# Design review: a minibinder for small ribosomal subunit protein uS4

Target, small ribosomal subunit protein uS4: MRVSRVCLTMVCSLREKQKVRRMYGVLERQFRNYYKEAARLKGNTGENLLALLEGRLDNVVYRMGFGATRAEARQLVSHKAIMVNGRVVNIASYQVKANDVVSIREKAKKQSRVKAALELAEQREKPTWLEVDAGKMEGTFKRQPERSDLSADINEHLIVELYSK

Starting binder: SYEEAYSEALDRLLPDVEAAYDQLVRGEITIAQARQKFAEFRKKYPIISPRLIGRLQQLVIRSARAYLAQ

This is the structural model for those sequences.
């Protein structure tokens, strides 16, 4: 390794923000608004931020295995393939609440890409805060995830530090 | 779009900032030359706020001074 490479704190914070923002497919302005909301809520701001991002309908659809990627899940939502509690919701940023039932609209269940996504999801760790019936193409958002349910590779404290200065 | 342009500019700025830090701690440039590089970054990345680039400049110079003082 060449002469020392220091993790410049602000550079690391900016890189972490870009990584997490891209992970959830959220634009810069909306991501900043999630930070502001997370800071207003009681509790740990970093954990609140991740919970808000995880509660997005497009992300929940992805986590349930109905889309192979978050981008594909977002397309399913925008094309009115997704219902929440029996009603079509086409807003990707819709905040899913505890005990909400997220399902594929009957007319959309024939899409081969949804079946393929569910097959791929079988090979992944299943989210503990979700309950999914792949046969019915239906899932329940049981609760918000706890920090321990989420990737250890996310350093949300760097993002909070970035916006708090 | 504006959001995409900003994100792309930031992706390119950060390696430029890290390269300036590396050059400074290796003795390849002076502090005056590092300041000049950040002035060039402000011109190269006009979509990124000058205040943010200034904060990165201060970070680089302070960090390099601390490293070299050891």
């Amino acid at each position: 390794m060449r002469v020392s490479r220091v993790c410049l704190t602000m550079v690391c914070s900016l890189r972490e923000k870009q990584k997490v923002r891209r992970m959830y497919g959220v634009l810069e302005r909306q991501f900043r608004n999630y930070y502001k909301e997370a800071a207003r809520l009681k509790g740990n701001t970093g954990e609140n931020l991740l919970a808000l991002l995880e509660g997005r309908l497009d992300n929940v659809v992805y986590r349930m295995g109905f889309g192979a990627t978050r981008a594909e899940a977002r397309q399913l939502v925008s094309h009115k393939a997704i219902m929440v509690n029996g009603r079509v919701v086409n807003i990707a940023s819709y905040q899913v609440k505890a005990n909400d039932v997220v399902s594929i609209r009957e007319k959309a269940k024939k899409q081969s890409r949804v079946k393929a996504a569910l097959e791929l999801a079988e090979q992944r760790e299943k989210p503990t805060w979700l309950e999914v019936d792949a046969g019915k193409m239906e899932g329940t958002f049981k609760r918000q995830p706890e920090r321990s349910d989420l990737s250890a590779d996310i350093n949300e404290h760097l993002i909070v530090e970035l916006y708090s200065k | 779009s504006y959001e995409e342009a900003y994100s792309e500019a930031l992706d390119r700025l950060l390696p430029d900032v890290e390269a300036a830090y590396d050059q400074l701690v290796r003795g390849e440039i002076t502090i005056a030359q590092a300041r000049q590089k950040f002035a060039e970054f402000r011109k190269k990345y006009p979509i990124i706020s000058p205040r943010l680039i200034g904060r990165l400049q201060q970070l680089v110079i302070r960090s390099a001074r601390a490293y070299l003082a050891q």

Every structure and effect on binding described here is a computed prediction, not a measurement.

## Helix 1 and the target's Q18, R21 and R22

Due to S7F, P15D and R26N in the binder, the predicted interaction is weakened, so the starting design remains the parent. Binder S7 hydrogen-bonds to target Q18, R21 and R22, whereas phenylalanine lies against Q18 and R22 with only a backbone hydrogen bond to Q18. Binder D15 gains a salt bridge to target R15, while N26 gives up the contact with target V3. Binder E3 also loses its bond to the target E28 backbone, and binder L52 leaves target M10. These losses may outweigh the new salt bridge.

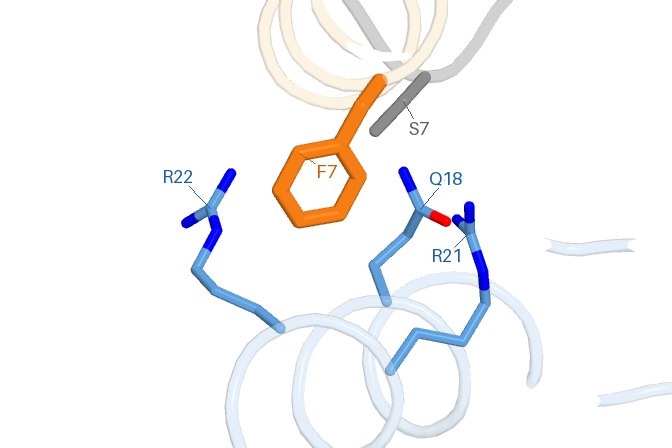
S7F beside target Q18, R21 and R22, with the old side chain gray, the new one orange and target residues blue. Each close-up shows one of several predicted models, with close polar atoms joined by dashes; the text counts only contacts that most of the models share.

Pairing S7F with G54Y has a strongly unfavorable predicted effect on binding, and the mutant cannot be reliably placed on the target. Binder G54, in helix 3, has no stable contact to lose. The missing serine hydroxyl is a plausible cause, though the bulky tyrosine could also contribute.

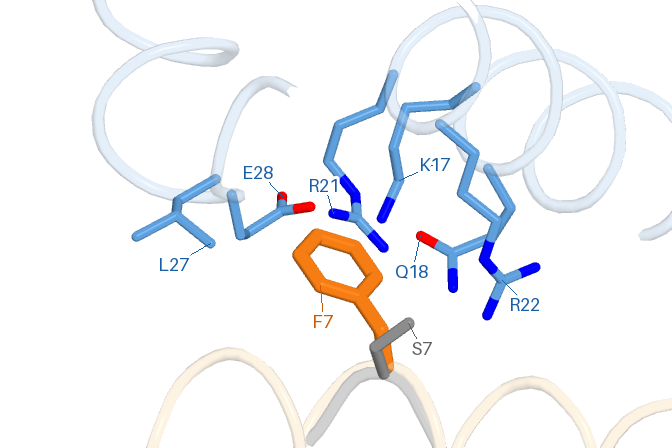
S7F overlaid on the parent's pose, near target Q18, R21 and R22.

## Helices 1 and 3 along the target's M10 to R22

Relative to the parent, V17A with R55Q greatly weakens the modelled association, leaving no dependable pose. In the parent, V17 only grazes target V11, while R55 rests against target M10. Shortening both side chains may remove packing at the interface or within the binder.

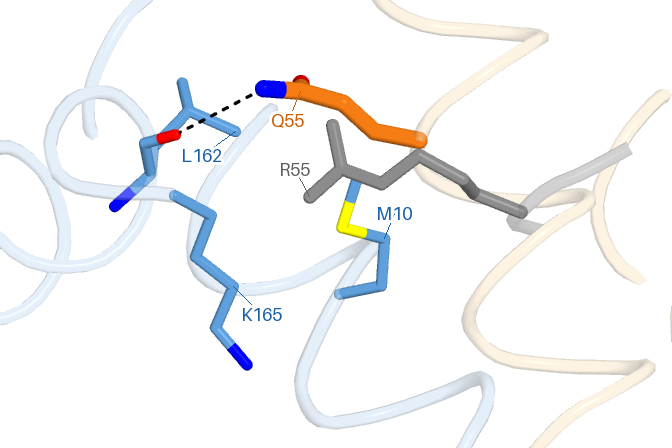
R55Q with target M10, L162 and K165.

Think of L10F, D11N and E18Q together as a major downgrade to predicted binding. The parent's L10 and D11 both meet target Q18, and its D11 and E18 form salt bridges with target R22 and R15, respectively. Amides can still hydrogen-bond but lack the charge that complements arginine. That may explain the loss, although the mutant's placement is too uncertain to check.

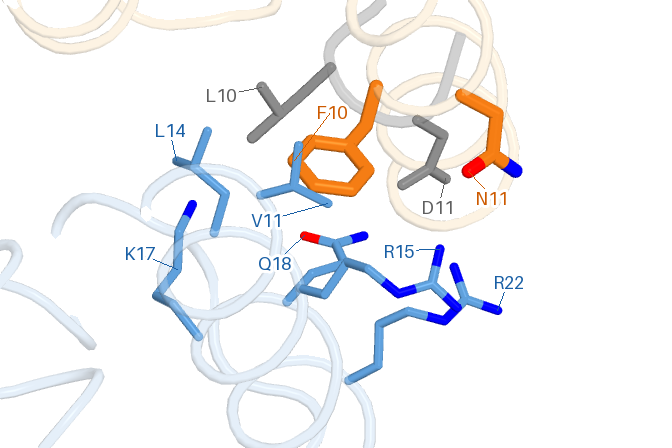
L10F and D11N among target L14, R15, Q18 and R22.

Evaluating E18Q with Y67F suggests much poorer predicted binding, with no well-defined complex. Binder E18 lies against target V11 as well as pairing with target R15, and binder Y67 touches target S4. The lost charge is again a suspect, but its effect cannot be separated from that of the lost tyrosine hydroxyl.

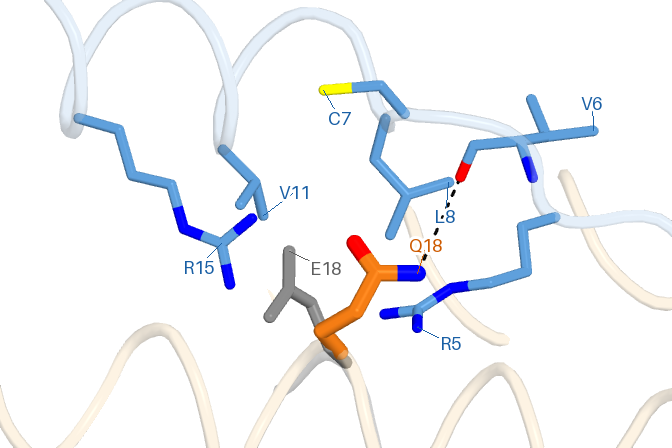
E18Q near target L8, V11 and R15.

For the mutant carrying L14F and E18Q, we'd expect binding far weaker than the parent's. Binder L14 nestles against target V11, L14 and R15, where a rigid ring might fit poorly. Like the preceding E18Q mutants, this one lacks a reliable pose, which implicates the salt bridge to target R15 without isolating it.

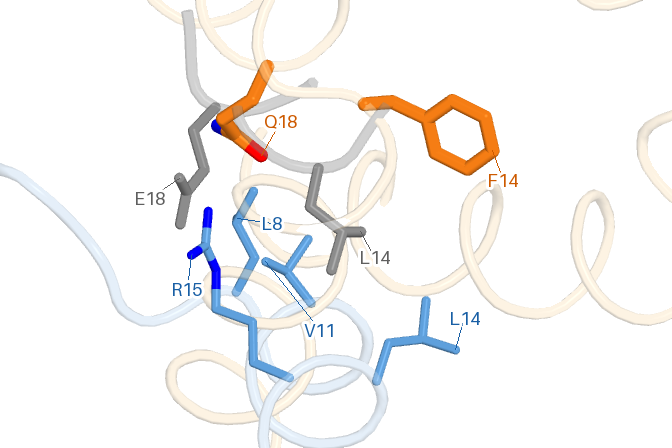
L14F and E18Q superimposed on the parent's pose, with target V11, L14 and R15.

## The start of helix 1 and the target's L27 to R29

Due to E3W, D22Q and R55W, the computed interaction is severely undermined, and no clear binding mode emerges. Binder E3 sits against target L27 and E28 and hydrogen-bonds to the backbone of E28 and R29, an arrangement tryptophan is unlikely to reproduce. The mutant also neutralizes binder D22, the partner of target R5, and puts a large ring beside target M10.

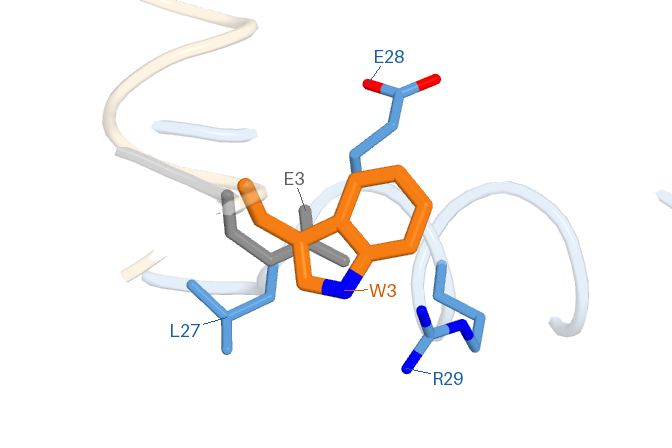
E3W laid onto the parent's pose beside target L27, E28 and R29.

The predicted effect of E3H with L52M is strongly unfavorable, and the pose is uncertain. Histidine may be unable to make glutamate's bonds to the target backbone, while methionine changes the shape of a binder side chain touching target M10. Either could be responsible.

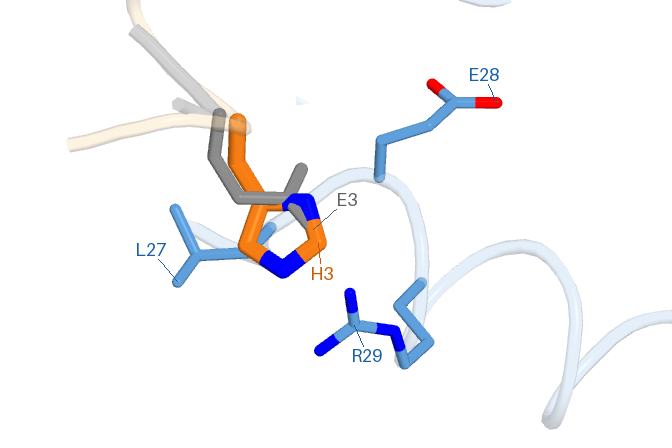
E3H overlaid on the parent's pose, with target L27, E28 and R29.

## Helix 3 and the target's L8 to M10

Compared with the parent, R26N, R42Q and L59E greatly strengthen the predicted association, and this mutant becomes the parent. Binder L59 touches target L8 and M10. Glutamate keeps those contacts, adds target T9, and hydrogen-bonds to the backbone of T9 and M10. A target helix begins here, and exposed backbone NH groups at the start of a helix are natural partners for a carboxylate.

Elsewhere, binder L52 gains contact with target L14, and binder R55 bonds to the target L162 backbone. Binder N26 loses target V3, and position 42 in helix 2 has no lasting contact before or after. L59E is therefore the likeliest contributor, though it is not tested alone.

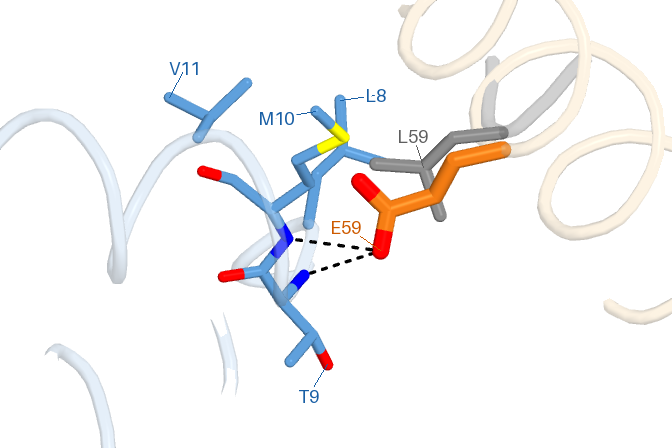
L59E with target L8, T9, M10 and V11.

## The middle of helix 1 and the target's R15 and R22

Consider D11Q with V17Y a large step down in predicted binding. Binder D11 forms a salt bridge with target R22, but neutral glutamine holds no stable contact. Despite its size, tyrosine does not build on binder V17's slight contact with target L8 and V11, and binder L10 loses target L14. The missing charge and disturbed packing may both matter.

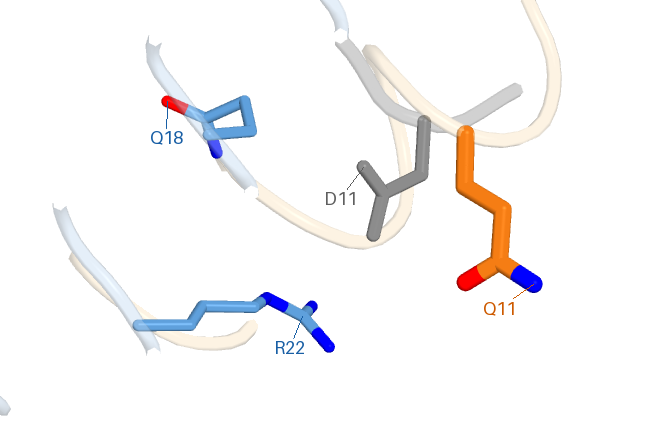
D11Q beside target Q18 and R22.

Modelling P15D with I48V suggests better binding, and both substitutions carry forward into the parent. Binder P15 only brushes target R15, whereas aspartate forms a salt bridge with it. Replacing proline may also regularize helix 1. Binder S7 and D11 gain hydrogen bonds to target Q18, while binder R55 loses its bond to target L162.

Binder position 48, in a loop, has no consistent target contact, so P15D is the more plausible cause. Its earlier appearance with S7F and R26N, in a mutant predicted to bind less well, shows that this salt bridge does not guarantee a gain.

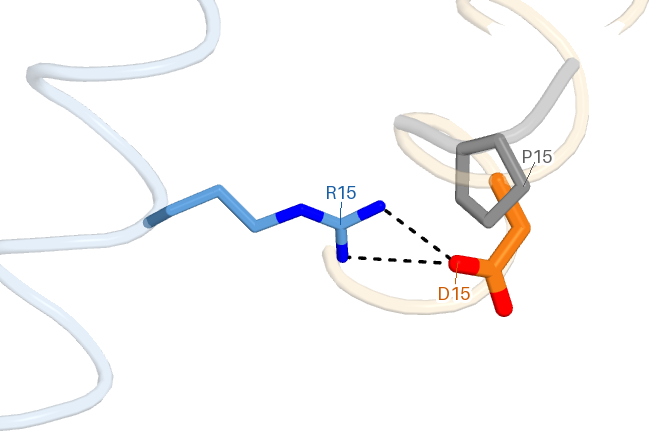
P15D beside target R15.

## Packing and polar contacts from the target's L8 to R29

For the mutant combining L14Q, R55Y and E59L, we'd expect much weaker binding than the parent's, and its pose is unresolved. Glutamine puts a polar group where binder L14 meets target V11 and L14. Leucine at binder position 59 cannot make the side-chain bonds to the target T9 and M10 backbone. Tyrosine removes the like-charge pairing of binder R55 with target K165, but any relief is evidently insufficient.

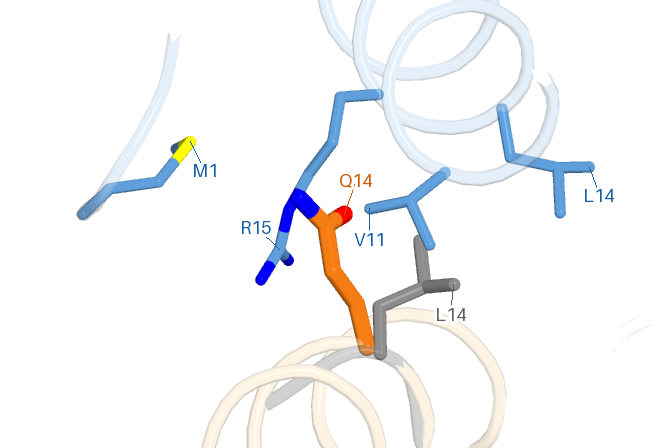
L14Q superimposed on the parent's pose, near target V11, L14 and R15.

With S7F and A32E, the modelled interaction is sharply undermined. Binder F7 keeps a backbone bond to target Q18 and leans on target R21 and L27, but serine's side-chain hydrogen bonds disappear. Binder L10 also parts from target L14. Position 32 in helix 2 makes no persistent contact in either form, which points toward S7F.

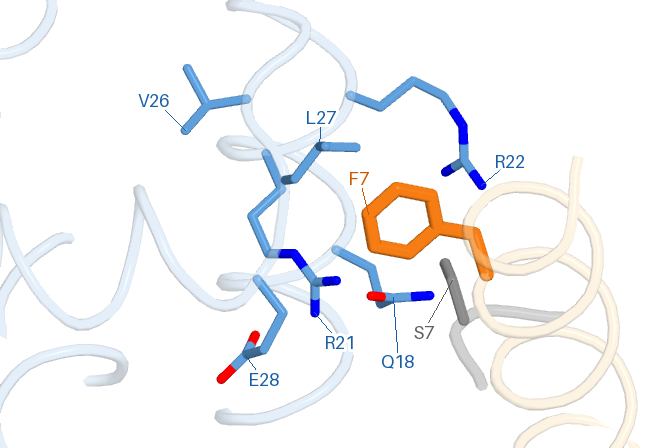
S7F among target Q18, R21, R22 and L27.

The computed effect of S7F with R55E is highly unfavorable. Binder E55 still touches target M10 and removes the positive charge near target K165. However, binder F7 again trades hydrogen bonds for packing, binder E3 loses its bond to the target R29 backbone, and binder L10 loses target L14. The ring may be unsettling helix 1, which leaves the value of R55E itself unknown.

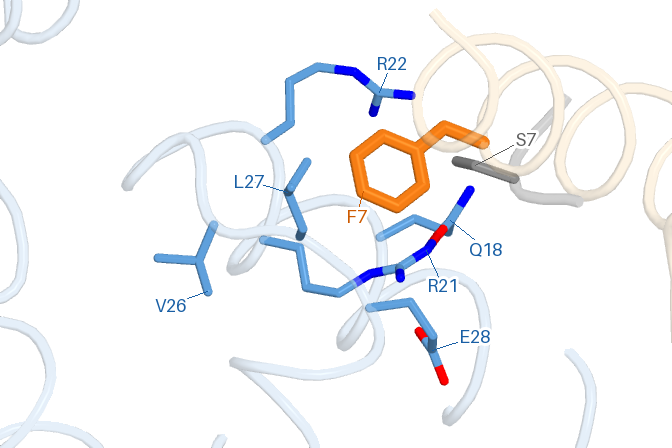
S7F with target Q18, R21, R22, L27 and E28.

Relative to the parent, L14K with E59I greatly weakens the predicted association, and the mutant has no settled placement. Lysine brings a positive charge to where binder L14 meets the nonpolar target V11 and L14 and the like-charged target R15. Isoleucine, like leucine, cannot reproduce binder E59's hydrogen bonds to the target T9 and M10 backbone. Either change could account for the loss.

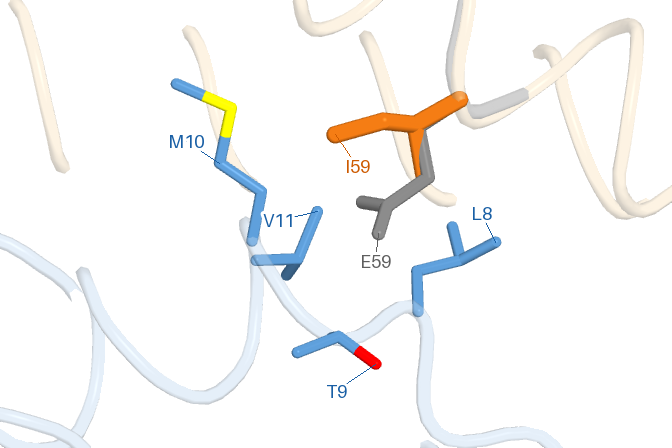
E59I overlaid on the parent's pose, with target L8, T9, M10 and V11.

Think of S7F, A32E and S63A as a large downgrade to computed binding. Binder F7 rests on target Q18 and R21 without serine's side-chain bonds, and once more binder E3 loses the target R29 backbone and binder L10 loses target L14. Binder E32 stays unengaged, and A63, like the serine it replaces, only skims target L8. A new backbone bond from binder D11 to target R15, and contact between binder Y67 and target V3, apparently do not compensate.

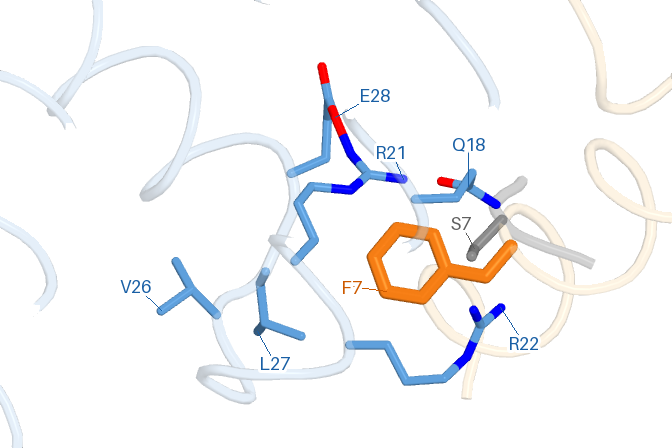
S7F near target Q18, R21, R22 and L27.

## The whole interface

The best design carries P15D, R26N, R42Q, I48V and L59E. It is predicted to bind far better than the starting binder, through a confidently modelled interface.

Final binder: SYEEAYSEALDRLLDDVEAAYDQLVNGEITIAQARQKFAEFQKKYPIVSPRLIGRLQQEVIRSARAYLAQ

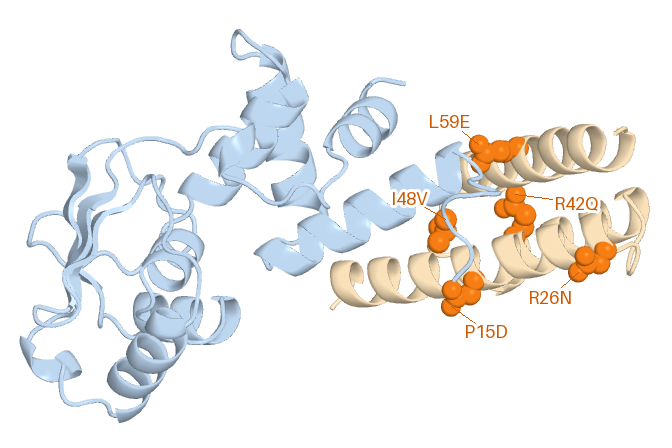
The final complex, with the target pale blue, the binder pale orange and the side chains that differ from the start as orange spheres.

The predictions favor a binder that surrounds a nonpolar patch on helices 1 and 3 with well-placed acids. Binder E59 bonds to the backbone at the start of a target helix, at T9 and M10, and binder E3 to the backbone of target E28 and R29. Binder D11 pairs with target R22, and binder D15 and E18 with target R15. Binder position 7 appears to need a small polar side chain such as serine to hydrogen-bond with target Q18, R21 and R22. Leucines at binder positions 10, 14, 52 and 56 cover target M10, V11 and L14, flanked by binder Y21 on target L8 and binder R55 on target M10.

In the binder, the predictions disfavor phenylalanine at position 7, neutral replacements for the acids at 3, 11, 18 and 59, and aromatic, polar or positively charged replacements for L14. Every mutant combines substitutions, so each of these preferences is an inference, best supported where the same outcome recurs, as with S7F and E18Q.